The binder covers a mostly helical surface of an HPr domain-containing protein from Alphaproteobacteria, where charged and polar side chains lie beside a nonpolar, methionine-rich patch. All structures and binding effects described here are computed predictions, not measurements.

Target sequence: MSDTQPTGSPNAQGADGPLTRELQIVNKKGLHARASAKFVQCVERFQSQVTVTRANETVGGTSIMGLMMLAAAPGTTITVVAKGKDAAQAMDAIAALVSGRFGEEE

Starting nanobody (VHH) sequence: QVQLVESGGGLAKPGGSLRLSCVATGTISSLNIMGWYRQAPGKDRELVAEIVEGGLADYADSVKGRFTISRDDAKNAVYLQMSDLKSEDTAVYYCNILALLRGRRGRKLEDYWGQGTRVTVSS

Modelled complex:
């Protein structure tokens, strides 16, 4: 069981977050350049700040190079944190993008 | 509009080398990803290699150590140096540029593709 304290302790899960989700990479190529670009495009639709963590490395959700350097292969899990006035909407969009294989057929 | 012009394809022997070139005409956003894809008969198009500004590149497992992607931003060009060619590298190779444009409501992705250049590897 992860022993990470919930981001947004009592009352912090309100309108602005921070919200934390663990998302599994399911597309064959993982967080390669094109997938990272789509991630950035998705995040930039929102006003919330997004960070992504894998293997104790944290990068900004708007950095293509940072996302690629996480080297998130299929089957691995990334931890996404969103904070801001539309954090819930941002997180839902990010989760849908990732579970939808970044629009890739595999 | 933007057009991608590939060159450098052709016939090679196993173990040989080819260098593919792709030059974009027109104006492309400075934030972009350049890449090469290939499609063999009866198969889906697959990523071969891609490179972002700054030089970070990624490769399909099947070509790692044999192919090298590079870019020349002054010429709006991307290259694929193909070495130690194998019969399974036979395919039409497509140049791709994915540009991240600044739109009125955030970024737009514009996906540009070349017409393809054929590579045949046979003895």
């Amino acid at each position: 069981m992860s022993d990470t304290q919930p981001t947004g302790s009592p009352n912090a899960q309100g309108a602005d977050g921070p919200l934390t989700r663990e998302l599994q990479i399911v597309n064959k190529k993982g967080l390669h350049a094109r997938a990272s670009a789509k991630f950035v495009q998705c995040v930039e639709r929102f006003q919330s700040q997004v960070t992504v963590t894998r293997a104790n490395e944290t990068v900004g959700g708007t950095s293509i190079m940072g996302l690629m350097m996480l080297a998130a292969a299929p089957g691995t899990t990334i931890t996404v944190v969103a904070k801001g006035k539309d954090a819930a909407q941002a997180m839902d969009a990010i989760a849908a993008l990732v579970s939808g294989r970044f629009g890739e057929e595999e | 509009q933007v057009q991608l012009v590939e060159s450098g394809g052709g016939l090679a022997k196993p173990g040989g080398s080819l260098r593919l070139s792709c030059v974009a005409t027109g104006t492309i956003s400075s934030l972009n990803i350049m890449g090469w894809y290939r499609q063999a008969p009866g198969k889906d198009r697959e990523l071969v290699a891609e490179i972002v500004e700054g030089g970070l590149a990624d490769y399909a497992d099947s070509v790692k150590g044999r192919f090298t992607i590079s870019r020349d931003d002054a010429k709006n060009a991307v290259y694929l140096q193909m070495s130690d060619l194998k019969s399974e590298d036979t395919a039409v190779y497509y140049c791709n540029i994915l540009a991240l444009l600044r739109g009125r409501r955030g970024r737009k992705l514009e996906d540009y593709w070349g017409q393809g250049t054929r590579v045949t590897v046979s003895s």

Residues are numbered sequentially along each chain, not by an antibody scheme. Each design makes one edit to the parent, the best binder up to that point, and is compared with it.

## Design 1: L31Q

Predicted binding by the L31Q variant surpasses that of the starting nanobody. In CDR1, Leu31 packs against the target's Ile64. Glutamine keeps that contact and adds a hydrogen bond to the Ile64 backbone, which probably explains the gain. The binder's Leu100 also picks up the target's Gln41, and Leu109 picks up Ala37. This design becomes the parent.

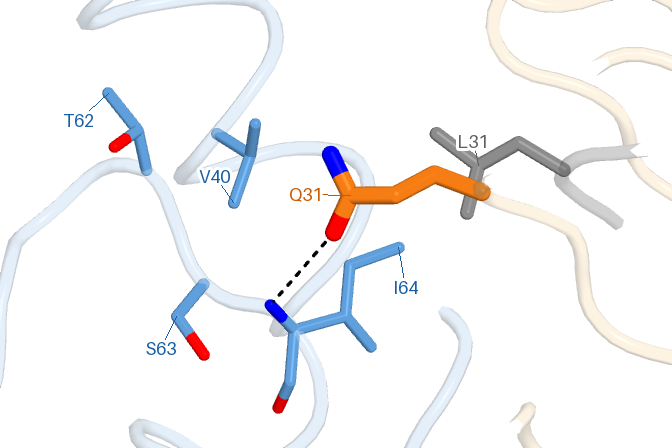
L31Q near the target's Thr62, Ser63 and Ile64, with the old side chain gray, the new one orange and target residues blue. In every panel, a dashed line is a polar contact in that particular model; the text follows the consensus of the predictions, so the two can differ.

## Design 2: K108S

The K108S variant is expected to bind about as tightly as the parent. Lysine and serine at this CDR3 position both only graze the target's Gln41, so the lost charge and length seem to matter little. The parent is unchanged.

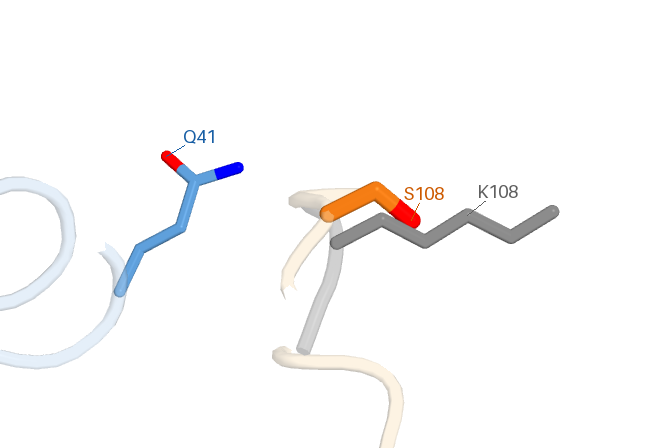
K108S beside the target's Gln41.

## Design 3: L109V

L109V sends predicted binding sharply downward. Leu109, in CDR3, lies across the target's helical residues Ala37, Lys38 and Gln41. The shorter valine reaches only Gln41, and the binder's Leu100 loses its packing on Val40 and Gln41. The reduced coverage of the helix is a likely cause.

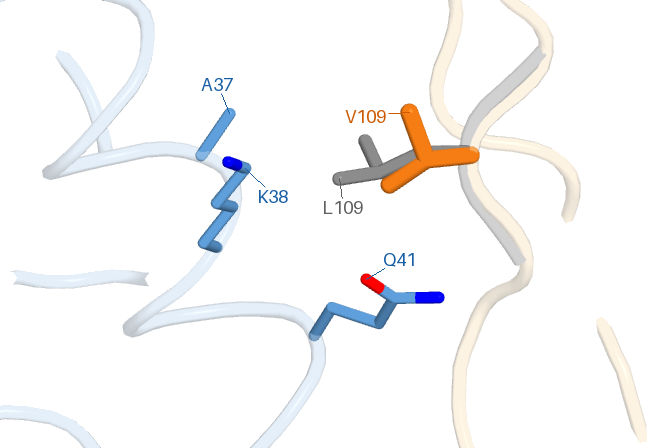
L109V with the target's Ala37, Lys38 and Gln41.

## Design 4: N96D

Judged against the parent, N96D confers diminished binding in the model. The hydrogen bond from CDR3 Asn96 to the target's Arg34 becomes a salt bridge, but the binder's Leu100 comes off Val40 and Gln41. The binder's Asp111 already pairs with that arginine, so another carboxylate may add little.

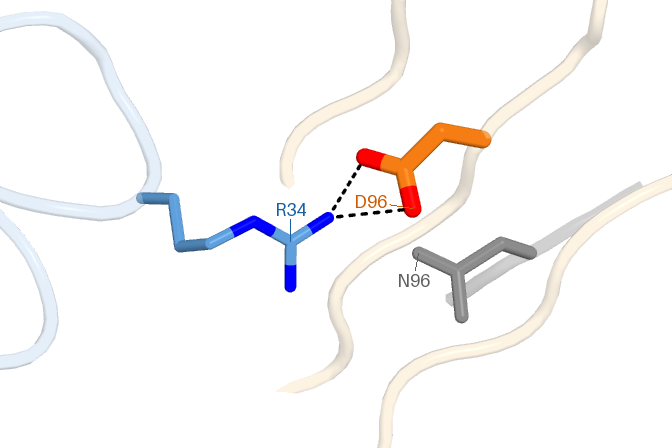
N96D beside the target's Arg34.

## Design 5: L98D

Computed binding by the L98D variant trails far behind that of the parent. Leu98, in CDR3, packs against the target's Arg34, whereas the variant has no reliable pose from which to read contacts. A short, charged side chain may be a poor substitute for that packing, even next to an arginine.

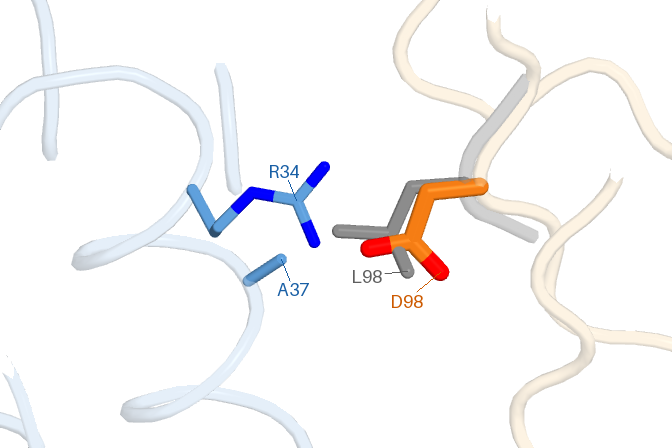
L98D laid onto the parent's pose, with the target's Arg34 and Ala37.

## Design 6: L109W

The L109W variant is predicted to bind much less tightly than the parent. Tryptophan hydrogen-bonds to the backbone of the target's Ala37 and packs on Ala37, Gln41 and Ile64, but leaves Lys38. The binder's Asp58 gains a hydrogen bond to the Ala33 backbone, while its Gln31, Val52 and Leu100 lose packing on Ile64, Met65 and Val40, respectively. The bulky ring appears to unsettle the wider interface.

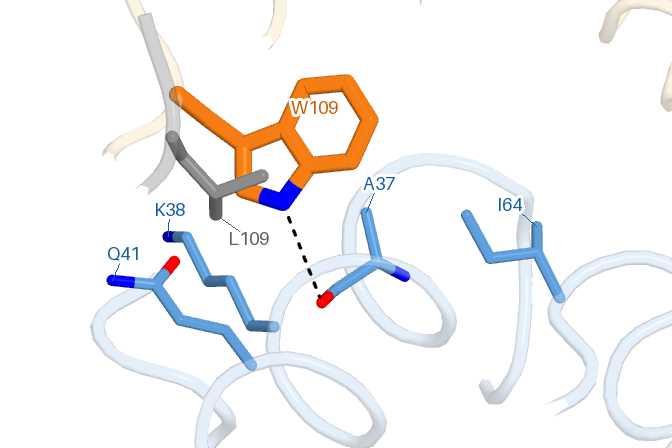
L109W with the target's Ala37, Lys38, Gln41 and Ile64.

## Design 7: L109E

With L109E, modelled binding falls. Glutamate could in principle pair with the target's Lys38, yet it only brushes Lys38 and Gln41, giving up leucine's packing. The binder's Ile33 and Leu100 gain contact with Ala37, but Tyr37 loses its hydrogen bond to Arg34, and Val52 and Arg107 lose packing on Met65 and Glu44. The site seems to favor nonpolar coverage over charge.

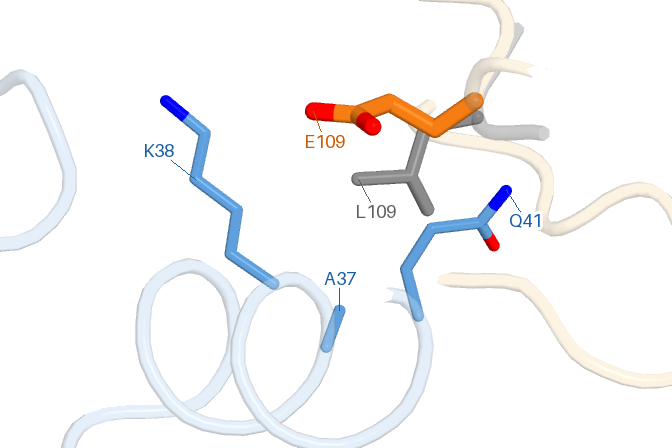
L109E with the target's Ala37, Lys38 and Gln41.

## Design 8: I33Y

Relative to the parent, I33Y greatly weakens predicted binding. Ile33, in CDR1, rests on the target's Ala33, and with tyrosine the complex cannot be placed with confidence. The space against this small target residue may be too tight for an aromatic ring.

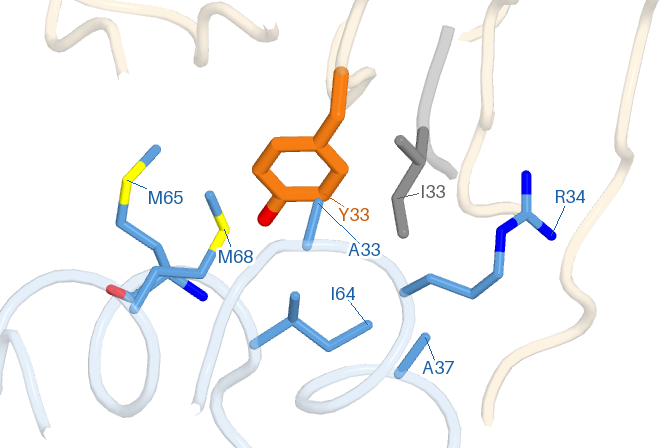
I33Y amid the target's Ala33, Arg34, Ala37, Ile64, Met65 and Met68.

## Design 9: L109I

Predicted binding by the L109I variant falls short of the parent's. Isoleucine packs on the same target residues as leucine, Ala37, Lys38 and Gln41, although the binder's Leu100 loses Gln41. Together with the valine, tryptophan and glutamate results, this suggests that leucine's shape matters as well as its size and nonpolar character.

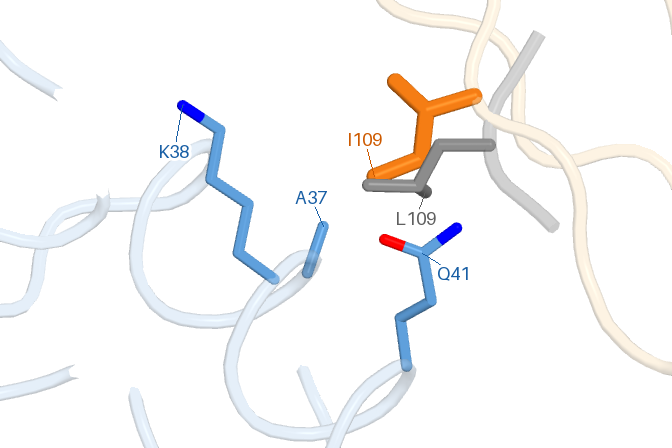
L109I with the target's Ala37, Lys38 and Gln41.

## Design 10: L98K

The L98K variant binds about as tightly as the parent in the model. Lysine still packs on the target's Arg34, suggesting that its aliphatic stem can stand in for leucine where aspartate cannot. The binder's Ile33 and Glu50 gain packing on Arg34, and Glu50 forms a salt bridge with it. Hydrogen bonds are lost from Tyr37 and Asn96 to Arg34 and from Glu50 to the Ala33 backbone. The parent keeps leucine.

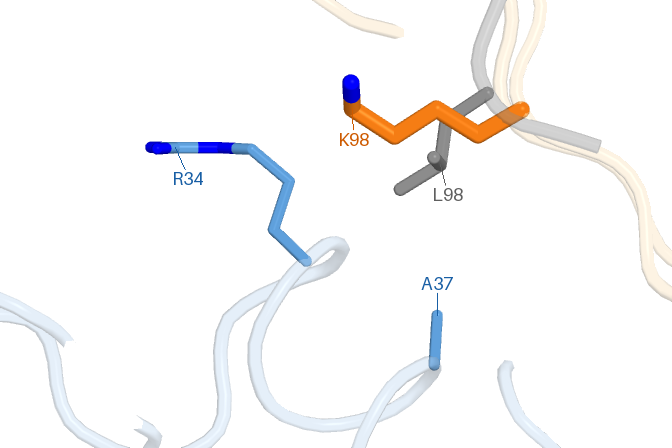
L98K with the target's Arg34 and Ala37.

## Design 11: D58L

D58L brings a steep drop in computed binding. Asp58, in CDR2, sits at the fringe of the target's His32, Ala33 and Met68. Leucine packs on Met68, but the pose shifts. The binder's Ile33 gains Met68 and its Asp44 pairs with Lys28, while Gln31 and Leu56 lose packing on Ile64 and Met68, and Tyr37 loses its bond to Arg34. The new nonpolar contact apparently does not repay this rearrangement.

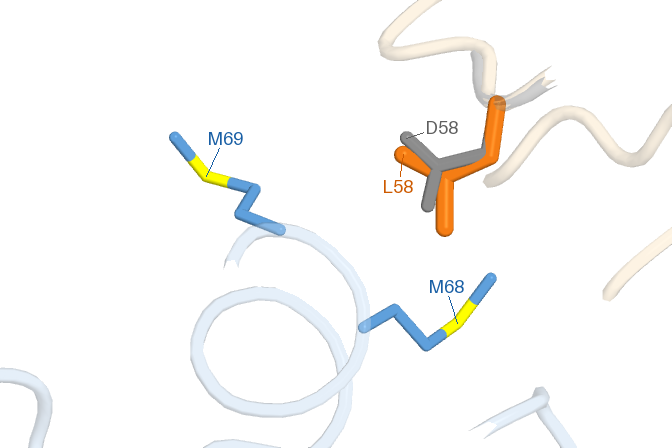
D58L with the parent laid onto the new pose, showing the target's Met68 and Met69.

## Design 12: V52S

Against the parent, V52S confers weaker predicted binding. Val52, in CDR2, packs on the target's Met65 and Met68, which the smaller, polar serine hardly reaches. The binder's Arg107 also loses packing on Glu44. The methionines probably need a nonpolar partner here.

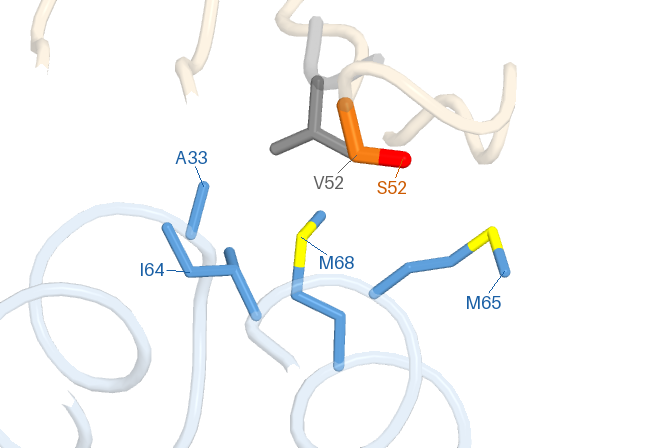
V52S among the target's Ala33, Ile64, Met65 and Met68.

## Design 13: V52D

Modelled binding by the V52D variant lies far below that of the parent, and no dependable pose emerges. Aspartate would put a charge where valine meets the target's Met65 and Met68. The cost of burying it plausibly explains why it fares worse than serine.

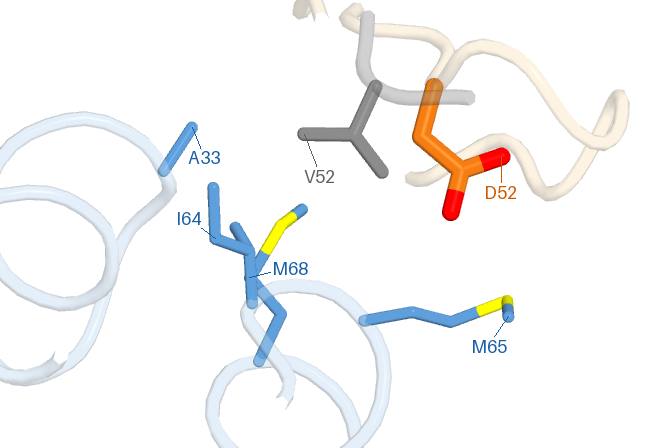
V52D among the target's Ala33, Ile64, Met65 and Met68.

## Design 14: L56M

The L56M variant is expected to bind about as well as the parent. Leucine and methionine at this CDR2 position both pack on the target's Met65, Met68 and Met69, so either nonpolar chain seems adequate. Leucine stays.

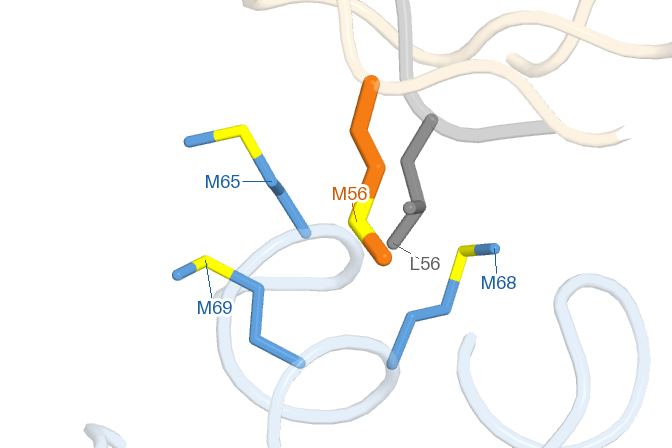
L56M against the target's Met65, Met68 and Met69.

## Design 15: D111W

D111W moves predicted binding downward. Asp111, in CDR3, forms a salt bridge with the target's Arg34. Tryptophan only packs on the arginine, and the binder's Asn96 loses its hydrogen bond to it. Ring contact seems not to make up for the charge pair.

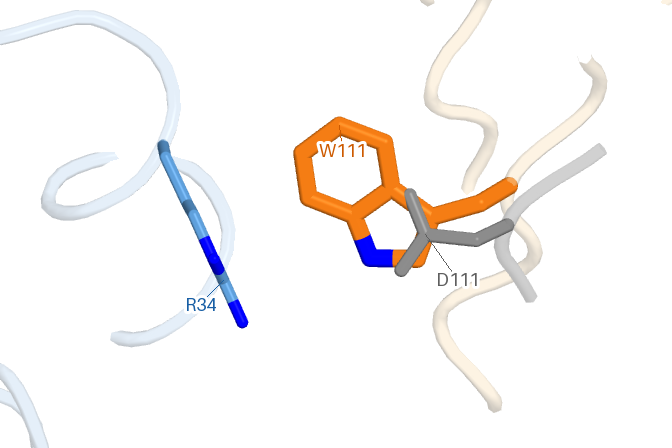
D111W beside the target's Arg34.

## Design 16: L100I

Compared with the parent, L100I leaves computed binding about the same. Leu100, in CDR3, packs on the target's Val40 and Gln41, whereas isoleucine merely skims Ala37 and Ile64. The binder's Leu47 and Arg107 gain packing on Lys29 and Val40, but Gln31 loses packing on Ile64 and Asp44 nears the target's like-charged Glu105. These changes may cancel out, and the edit is not kept.

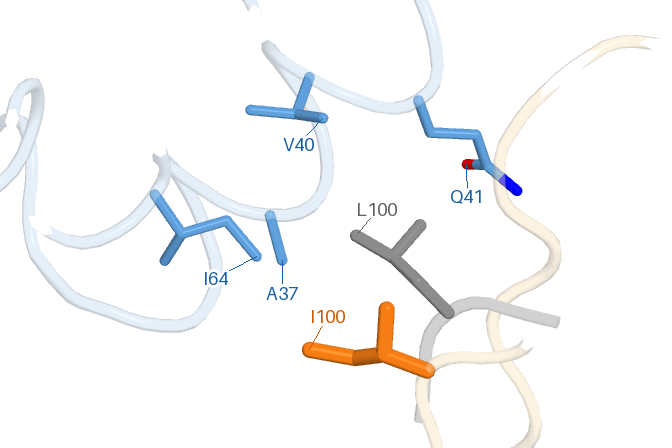
L100I with the target's Ala37, Val40, Gln41 and Ile64.

## Design 17: N96S

Predicted binding by the N96S variant trails that of the parent. Serine, like asparagine, hydrogen-bonds to the target's Arg34, so the local contact does not explain the decline. Farther away, the binder's Gln31 loses its packing on Ile64.

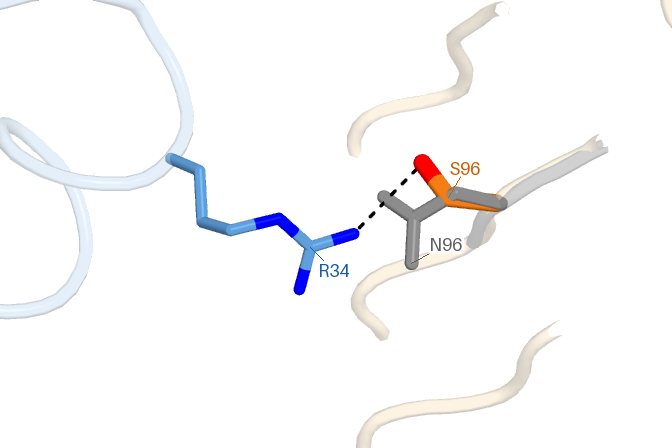
N96S beside the target's Arg34, with the parent laid onto the new pose.

## Design 18: D58E

The D58E variant is predicted to bind more tightly than the parent. Where aspartate makes only glancing contact, glutamate packs on the target's His32 and Met68 and hydrogen-bonds to the Ala33 backbone, a bond the binder's Glu50 gives up. It probably benefits from extra reach while keeping the polar tip that leucine lacks. This design becomes the parent.

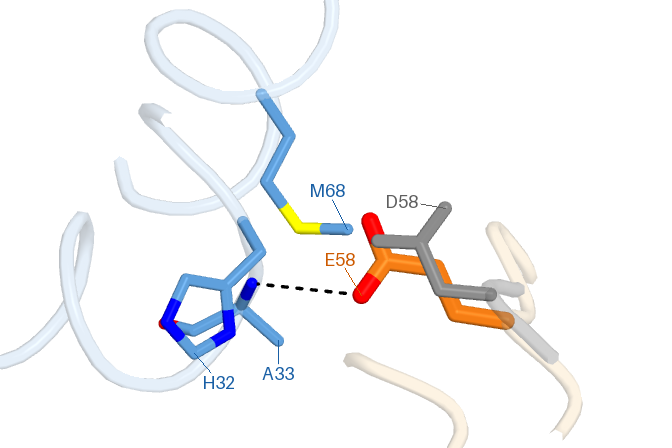
D58E with the target's His32, Ala33 and Met68.

## Design 19: D111E

D111E raises predicted binding above that of the new parent and is kept. Glutamate, like aspartate, forms a salt bridge with the target's Arg34. The contacts alone do not explain the gain, although the longer chain may allow a more comfortable pairing.

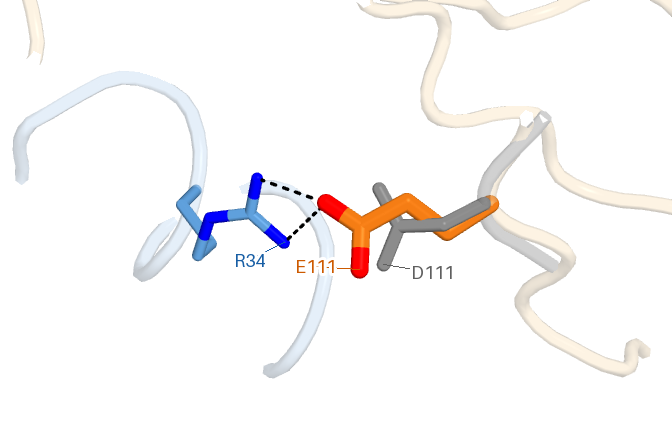
D111E beside the target's Arg34.

## The final design and the target's preferences

The best design is L31Q+D58E+D111E. It is predicted to bind far better than the starting nanobody, and its interface is modelled with confidence.

Final sequence: QVQLVESGGGLAKPGGSLRLSCVATGTISSQNIMGWYRQAPGKDRELVAEIVEGGLAEYADSVKGRFTISRDDAKNAVYLQMSDLKSEDTAVYYCNILALLRGRRGRKLEEYWGQGTRVTVSS

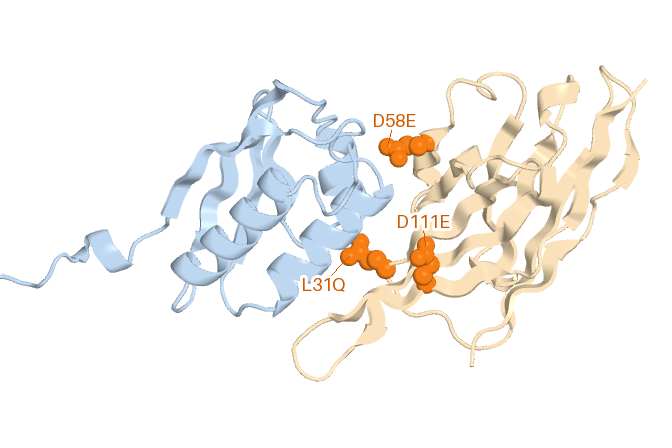
The final complex, with the target pale blue, the binder pale orange and the side chains that differ from the start as orange spheres.

Around the target's Arg34, the predictions favor glutamate at binder position 111 for the salt bridge and an aliphatic chain, leucine or lysine, at 98. The framework's Tyr37 adds a hydrogen bond. Asparagine is preferred at 96, although its own bond to Arg34 is absent from the final model.

Along the same helix, the models favor leucine at binder position 109, covering the target's Ala37, Lys38 and Gln41, and isoleucine over tyrosine at 33. The binder's Arg107 pairs with Glu44 but is untested by any edit. Position 100 accepts leucine or isoleucine, and 108 lysine or serine.

The target's methionine patch is best served, in these predictions, by valine at binder position 52 and leucine or methionine at 56. At its edges, side chains that both pack and hydrogen-bond to target backbone are favored: Gln31 at Thr62 and Ile64, and Glu58 at Ala33.

The predictions argue against aromatic bulk at binder positions 33, 109 and 111, polar or charged residues at 52, leucine at 58, and even close relatives of leucine at 109. They also disfavor aspartate at 96 or 98, so nearness to the target's arginine is not reason enough to add an acid.